# Designing a minibinder against a PadR family regulator

A tyrosine, followed directly by a proline, projects from a helix of the target, a PadR family transcriptional regulator from Clostridiaceae. Nearby strands and loops complete the site facing a 67-residue helical minibinder. All structures and binding outcomes here are computed, not measured.

Target sequence: MKDGSVRNRQLISKVNITSLVKLFILHFLKEREHYGNEIIDRIEICLNYSWRPSPGLIYPLLRNMEENLLIEGWWEEPDKKTKRIYRITDDGLRHYEKIKALYKPLLDESLNIINNTLKEIYKN

Starting binder: NKKKKIKKKLLRLKKRKLAEIIAEARREFKARGGNSEEETRQFERELQEYAEEQMREFREILDEIFQ

Structure prediction before any mutation:
Amino acid sequence: MKDGSVRNRQLISKVNITSLVKLFILHFLKEREHYGNEIIDRIEICLNYSWRPSPGLIYPLLRNMEENLLIEGWWEEPDKKTKRIYRITDDGLRHYEKIKALYKPLLDESLNIINNTLKEIYKN
Amino acid sequence: NKKKKIKKKLLRLKKRKLAEIIAEARREFKARGGNSEEETRQFERELQEYAEEQMREFREILDEIFQ
Repeated sequence: MKDGSVRNRQLISKVNITSLVKLFILHFLKEREHYGNEIIDRIEICLNYSWRPSPGLIYPLLRNMEENLLIEGWWEEPDKKTKRIYRITDDGLRHYEKIKALYKPLLDESLNIINNTLKEIYKN
Repeated sequence: NKKKKIKKKLLRLKKRKLAEIIAEARREFKARGGNSEEETRQFERELQEYAEEQMREFREILDEIFQ
């Protein structure tokens, strides 16, 4: 949708939650392999415990990213299927750099709107 | 016509892929253990919502491609 009025109504949240979680997943997996629950924990920590992704949000997203070849997953013990480990692929690395660059100005804009609101209304 | 048949096949394949995604997400959720009945109900609700949203978005993409 390219309707300018709809765009203006959503000025504060330019990057949706799914996109932000995807960015964090690739960010952490660029560093090293992770279990799914580790990714959840690290996102919560990075956000200073303000928000924690639910299992129903993150597990299907992880699997979807696998299907799109952005990450690889495997069971630590294949015959038991108890913990699933994830690793970023070369395609995932390229995608990460693309969305990182794409989202940076959108995140900056959202921050600017919030800061100016606080400055004007709350005299921060 | 031919475009309509292709669109229907793509929707069916997407639905099958979503079923696989949901099954594996369920497996990973259950593997972590310690999930309450309330947490499980919320998880299943979220999976249903995920599937519906994914199908809606995919239909919109197909509509744009085949317009």

Every substitution is in the binder. Each mutant is made from, and compared with, the current lead, which at first is the starting design.

## A25G + E46Q + Q54I

In the binder's first helix, A25 rests on target Y59 and P60. In its second, E46 hydrogen-bonds to target S54 and the G56 backbone, while Q54 grazes target N64. Do these substitutions weaken or strengthen predicted binding?

They weaken it greatly, and no reliable pose emerges. Glycine may destabilize the helix and glutamine may be a poorer hydrogen-bond acceptor, but their effects cannot be separated.

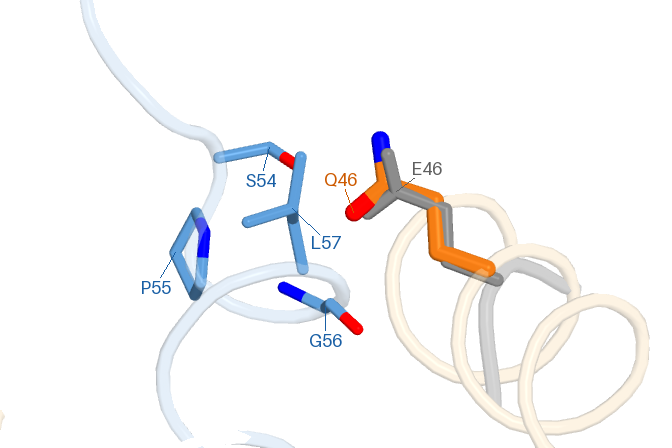
E46Q, overlaid on the earlier pose near target S54 and G56, with the old side chain gray, the new one orange and target residues blue. Dashes in these pictures mark polar contacts in a single prediction; the description keeps to bonds found in a majority of the models.

## F29Y + R32D

In the first helix, F29 lies against target P55 and Y59, which R32 only brushes. Does this pair make a better or worse binder?

A better one, by prediction, and it becomes the current lead. Y29 keeps the ring's contacts, while D32 meets target N37 and hydrogen-bonds to Y59. Binder E24 also gains a salt bridge with target R63. An acid plausibly suits this lysine- and arginine-rich surface, though either substitution could contribute.

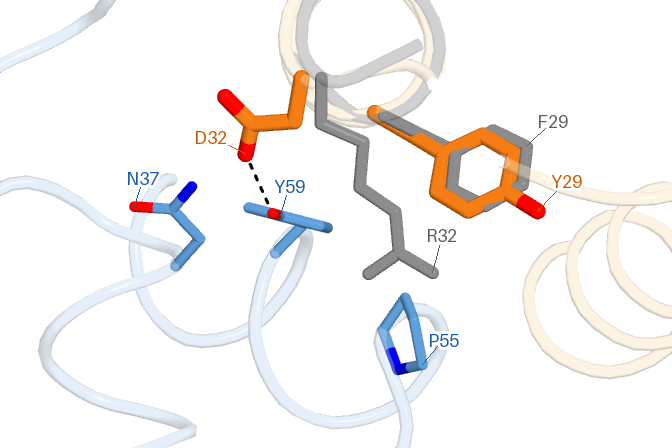
F29Y + R32D beside target N37, P55 and Y59.

## A25M + F43W + R56E + E57M

Binder A25 touches target Y59 and P60, and second-helix F43 covers target P55 and G56. Binder R56 and E57 make little or no contact. Where does this mutant stand relative to the current lead?

Far behind in predicted binding. M25 reaches target R63, but W43 loses G56 and binder I21 leaves target P60. The two larger side chains may disturb the fit.

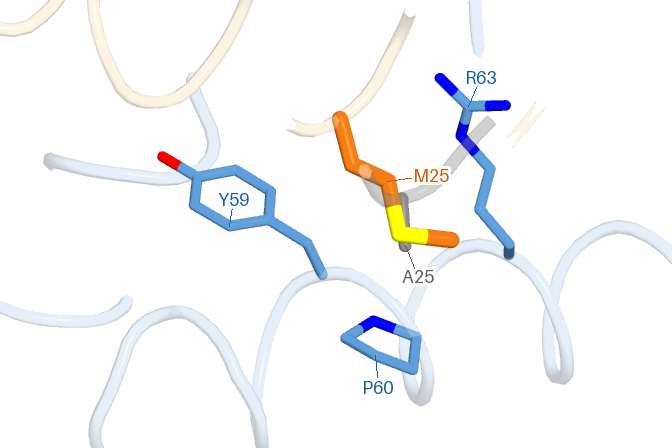
A25M beside target Y59, P60 and R63.

## D32E + E46A + L47Y + R56K

Binder D32 hydrogen-bonds to target Y59, and E46 to target S54 and G56. Second-helix L47 leans on target P60, while binder R56 has no lasting partner. What happens to complex formation?

It is predicted to be strongly disfavoured, with no dependable pose. Alanine cannot make E46's side-chain hydrogen bonds, and tyrosine may crowd the proline. Either could explain the loss.

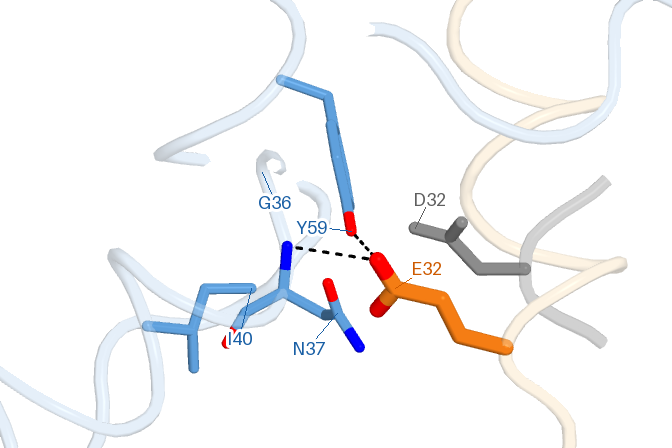
D32E near target G36, N37, I40 and Y59.

## I6L + Y50W

Binder I6 lies away from the interface, and second-helix Y50 sits on target P60. Can this mutant be ordered without expecting a loss of binding?

Yes, predicted binding holds steady, though the mutant is not carried forward. L6 stays out of contact. W50 keeps P60 and extends to target N64, so the larger ring seems to fit without adding much.

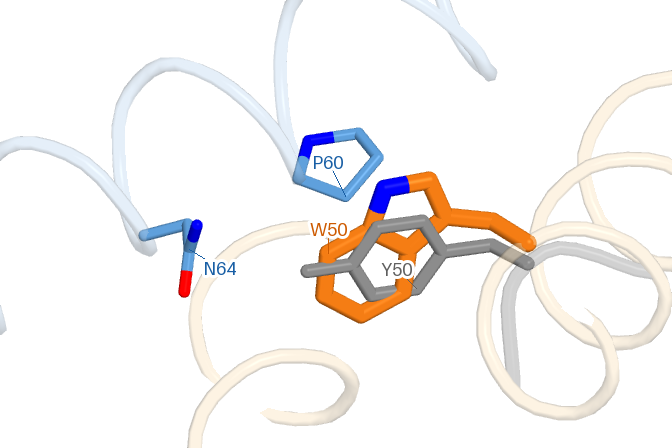
Y50W beside target P60 and N64.

## A25I + R27I + Y50W

Binder A25 touches target Y59 and P60, and Y50 touches P60. First-helix R27 lies against target W75 and K81, close to the lysine's like charge. Is this mutant a weaker binder?

No, it is predicted to be stronger and becomes the current lead. I25 extends to target R63, I27 keeps both neighbours without the repulsion, and W50 hydrogen-bonds to target N64. Binder E24 gains contact with W75 and a salt bridge to K81.

Since Y50W made little difference earlier, fuller packing at 25 or charge removal at 27 probably matters more, though neither is tested alone.

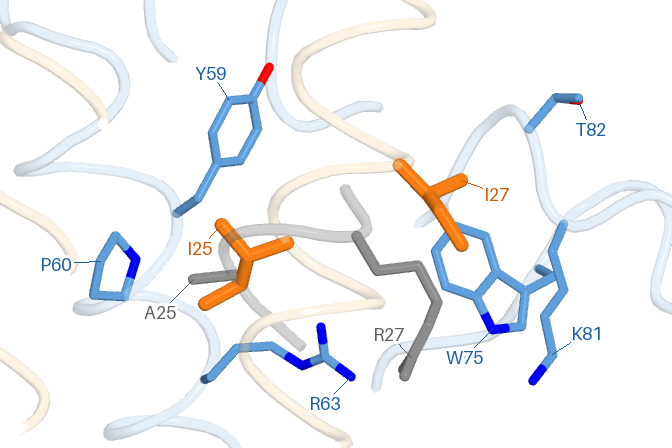
A25I + R27I among target Y59, P60, R63, W75 and K81.

## I25P + I27D

Binder I25 nestles against target Y59, P60 and R63, and I27 against target W75 and K81. Does this pair weaken or strengthen predicted binding?

It weakens it sharply. D27 forms a salt bridge with K81, but binder E24 loses its own, and P25 no longer reaches R63. Proline lacks the backbone hydrogen a helix needs, so distortion is a likely cause.

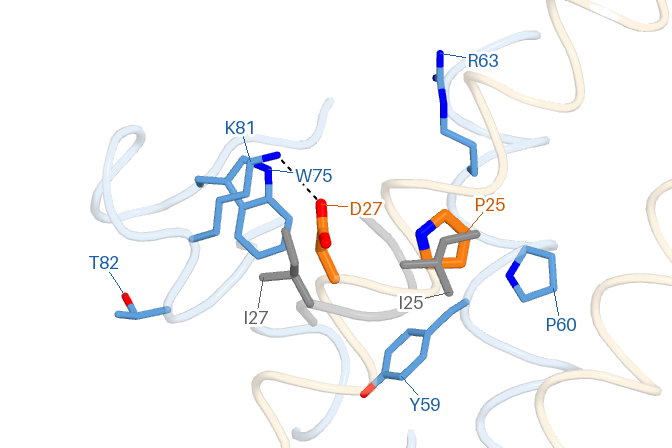
I25P + I27D among target Y59, P60, R63, W75 and K81.

## E24R + I25K

First-helix E24 forms salt bridges with target R63 and K81, and neighbouring I25 also touches R63. Is the resulting binder better or worse?

Much worse, by prediction, with no trustworthy pose. Both substitutions bring positive charge toward a positive patch, probably replacing attraction with repulsion.

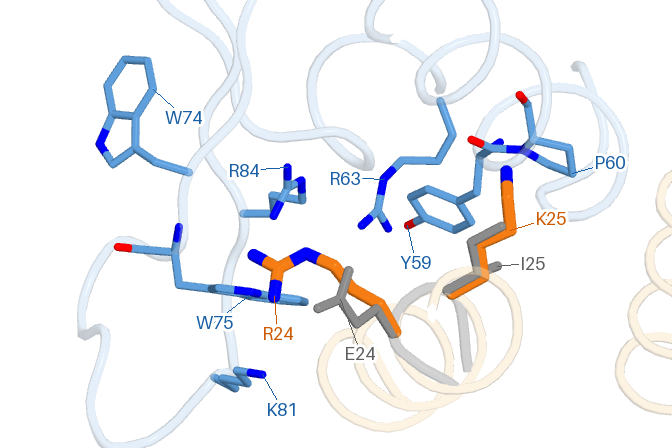
E24R + I25K, overlaid on the earlier pose near target Y59, R63, W75 and K81.

## I25D + E28Y + Q54N

Binder I25 covers target Y59, P60 and R63. First-helix E28 fits among target Y59, R84 and Y86, hydrogen-bonding to Y86. Binder Q54 skims target N64. Where does this mutant stand against the current lead?

Its predicted binding falls far behind, and its placement is uncertain. Aspartate may be costly to bury against rings, while tyrosine removes an acid from beside R84.

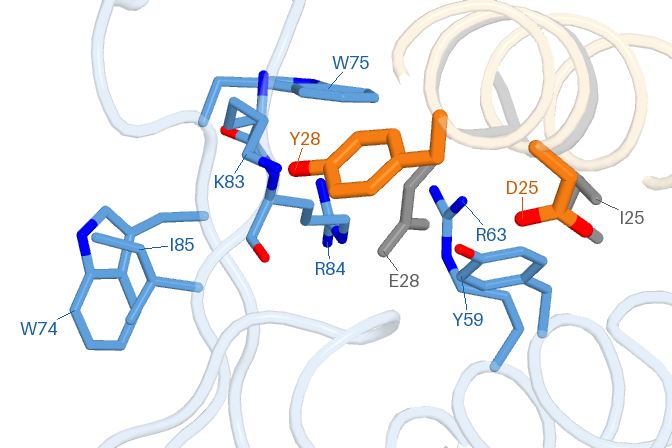
I25D + E28Y, overlaid on the earlier pose near target Y59, R63 and R84.

## I21V + I25Y

Binder I21 and I25, a helical turn apart, both touch target R63, and I25 also meets target Y59 and P60. How does complex formation respond?

It is predicted to be heavily disfavoured, and no clear pose results. Tyrosine may be too bulky at 25, and valine may weaken the neighbouring packing.

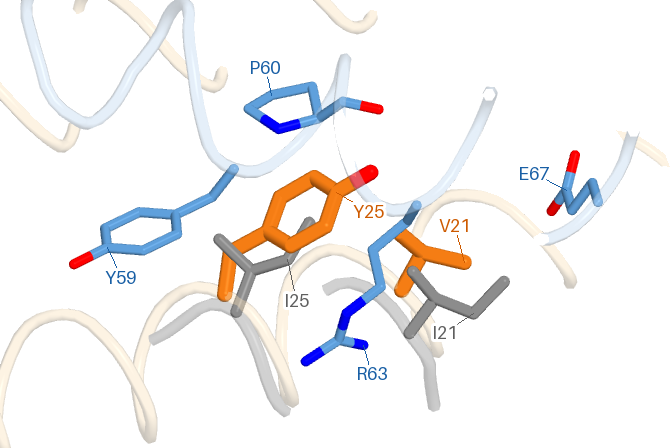
I21V + I25Y near target Y59, P60, R63 and E67.

## I25V + Y29M + D32Y

Binder I25 and Y29 flank target Y59. D32 hydrogen-bonds to it and, in the current lead, forms a salt bridge with target K83. Can this mutant be ordered without expecting weaker binding?

No, predicted binding drops. V25 keeps Y59 but loses target P60 and R63, while M29 preserves its position's contacts. Y32 hydrogen-bonds to target N37 but gives up the Y59 bond and the salt bridge. Thinner packing and lost polar contacts may both contribute.

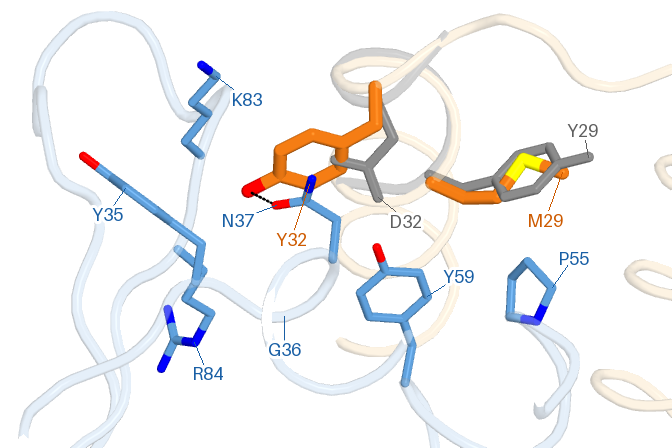
Y29M + D32Y near target N37, P55, Y59 and K83.

## I27E + D32M + L47V

Binder I27 touches target W75 and K81, D32 engages target N37, Y59 and K83, and L47 now only grazes target P60. Is this mutant a weaker binder?

It is predicted to be about equivalent, and the current lead stays. E27 and V47 make only glancing contact, while M32 settles on target P55 and Y59. Binder E28 loses target R84 and Y86. Methionine's packing may compensate, but the contacts do not readily explain the tie.

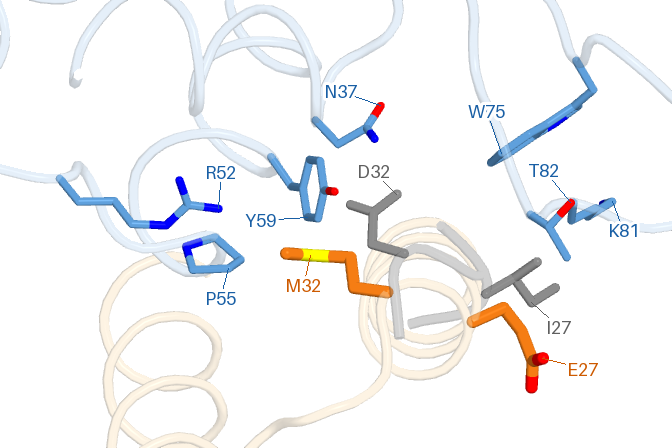
I27E + D32M near target P55, Y59, W75 and K81.

## D32E + R41A

Binder D32 bonds to target Y59 and K83, while second-helix R41 has no regular partner. Does this pair weaken or strengthen predicted binding?

Neither, so the current lead is unchanged. E32 keeps the Y59 hydrogen bond and contact with target N37, without the salt bridge, and A41 stays out of contact. This tolerance suggests that the earlier D32E mutant suffered from its other substitutions.

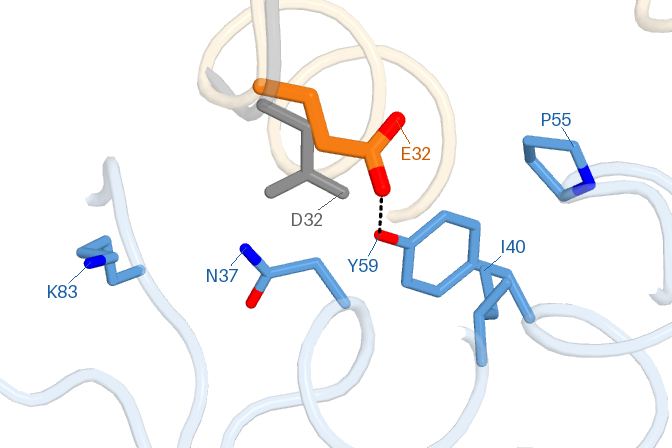
D32E near target N37, Y59 and K83.

## I22M + A31G

In the first helix, I22 makes no lasting target contact, and A31 touches target T82 in a loop. Is this mutant a better or worse binder?

It is predicted to be comparable and is not kept. M22 stays clear of the target and G31 only brushes T82, so alanine's methyl group appears dispensable.

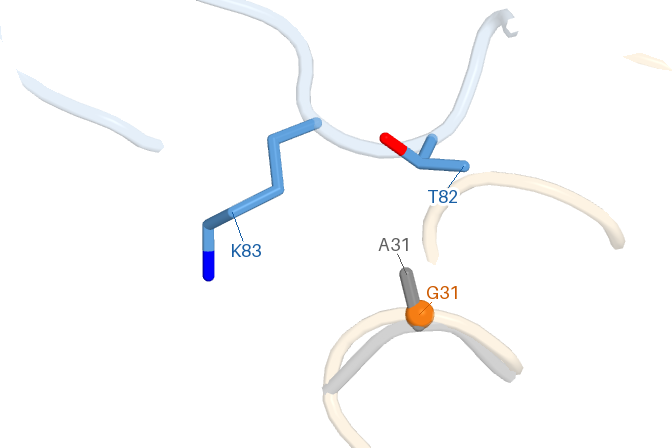
A31G beside target T82 and K83.

## I25S + E28G + Y29F

Binder I25, E28 and Y29 all touch target Y59, and E28 also reaches target R84 and Y86. Where does this mutant stand against the current lead?

Far behind in predicted binding. S25 loses target R63, G28 merely skims Y59, and F29 keeps only target P55. Binder E24 and D32 lose their salt bridges to target K81 and K83. Trimming so much around Y59 probably loosens the whole interface.

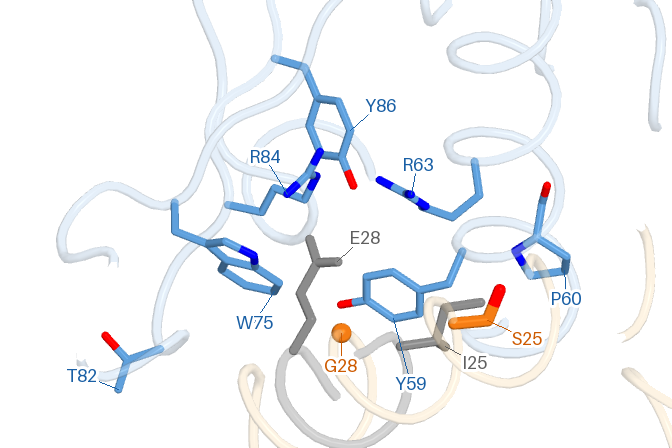
I25S + E28G near target Y59, P60, R63, R84 and Y86.

## E28R + Y29L

Binder E28 lies beside target R84 and hydrogen-bonds to target Y86, while Y29 covers target P55 and Y59. What is the effect on complex formation?

It is predicted to be strongly disfavoured, with no convincing pose. Arginine at 28 probably repels R84, and leucine may cover the target's rings less well.

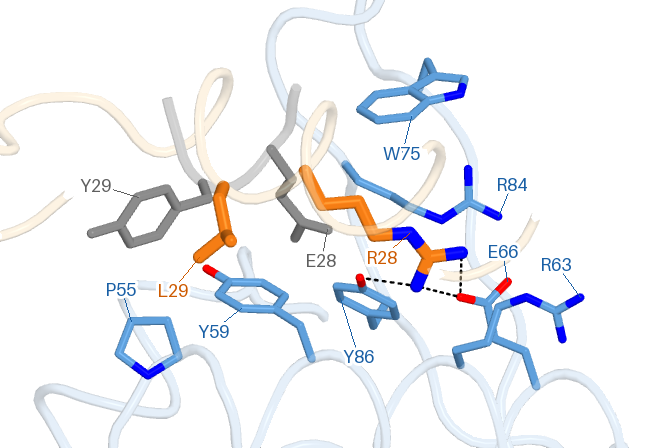
E28R + Y29L near target P55, Y59, R84 and Y86.

## I27L + A31G + G34H + E49A

Binder I27 touches target W75 and K81, and A31 touches target T82. Neither G34, in the binder's loop, nor second-helix E49 has a steady partner. Can this mutant be ordered without expecting a loss?

Yes, predicted binding improves, and it becomes the current lead. L27 keeps only K81, G31 makes glancing contacts, and A49 makes none. H34 lies against target P55 and Y59 and hydrogen-bonds to the tyrosine. Binder D32 gains a hydrogen bond to the target N37 backbone, and binder E39 reaches P55.

Histidine's polar ring is a plausible source of the gain, although no mutant isolates it.

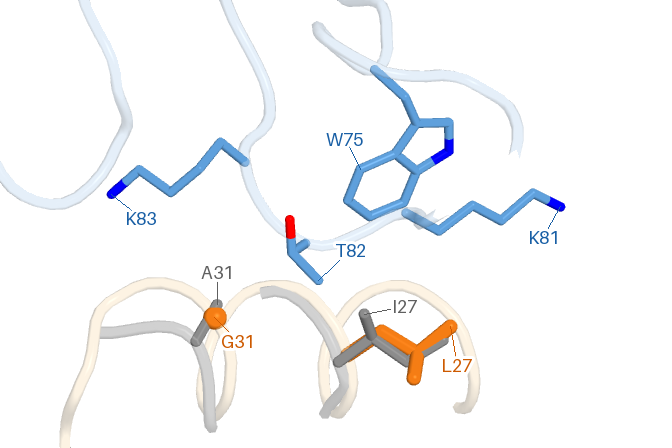
I27L + A31G near target W75, K81, T82 and K83.

## L27Y + E28D

Binder L27 touches target K81. E28 spans target Y59, W75, R84 and Y86. Is this mutant a weaker binder?

Yes, it is predicted to be weaker. Y27 reaches W75, but D28 loses its packing against W75 and Y86 while keeping the Y86 hydrogen bond. Binder I25 also slips off Y59. The shorter acid may fill the space less well, though tyrosine could share the blame.

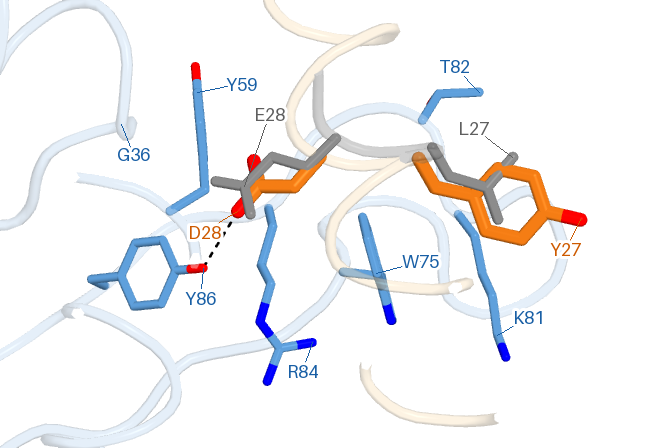
L27Y + E28D near target Y59, W75, K81, R84 and Y86.

## What this target wants from a binder

The best design is the I27L + A31G + G34H + E49A mutant, predicted to bind far better than the start. Its confidently modelled complex carries A25I + R27L + F29Y + A31G + R32D + G34H + E49A + Y50W.

Final binder: NKKKKIKKKLLRLKKRKLAEIIAEIRLEYKGDGHNSEEETRQFERELQAWAEEQMREFREILDEIFQ

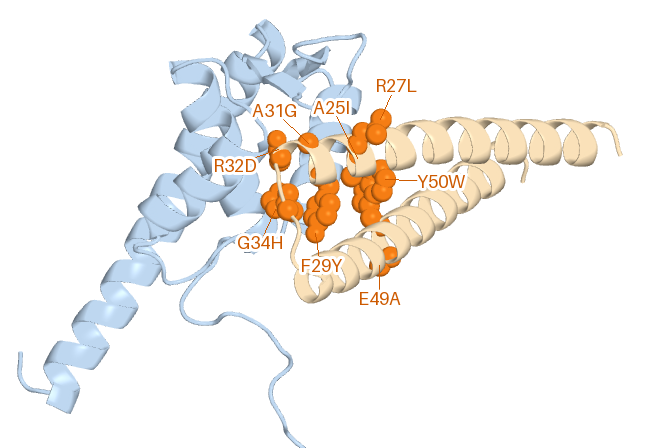
The final complex, with the target pale blue, the binder pale orange and side chains that differ from the start as orange spheres.

The predictions favour surrounding target Y59 and its neighbouring prolines: isoleucine at binder position 25, an aromatic ring at 29 and histidine at 34. They favour glutamate at 24, facing target R63 and K81, and at 28, facing R84 and Y86. Position 32 suits an acid but tolerates methionine, and 27 suits leucine or isoleucine. On the second helix, F43 and W50 cover the prolines, while E46 hydrogen-bonds to target S54.

Because substitutions come in groups, the cautions are inferences. The predictions argue against positive charge at 24, 25 or 28, against proline, polar residues or a large ring at 25, and against shortening E28 or replacing E46.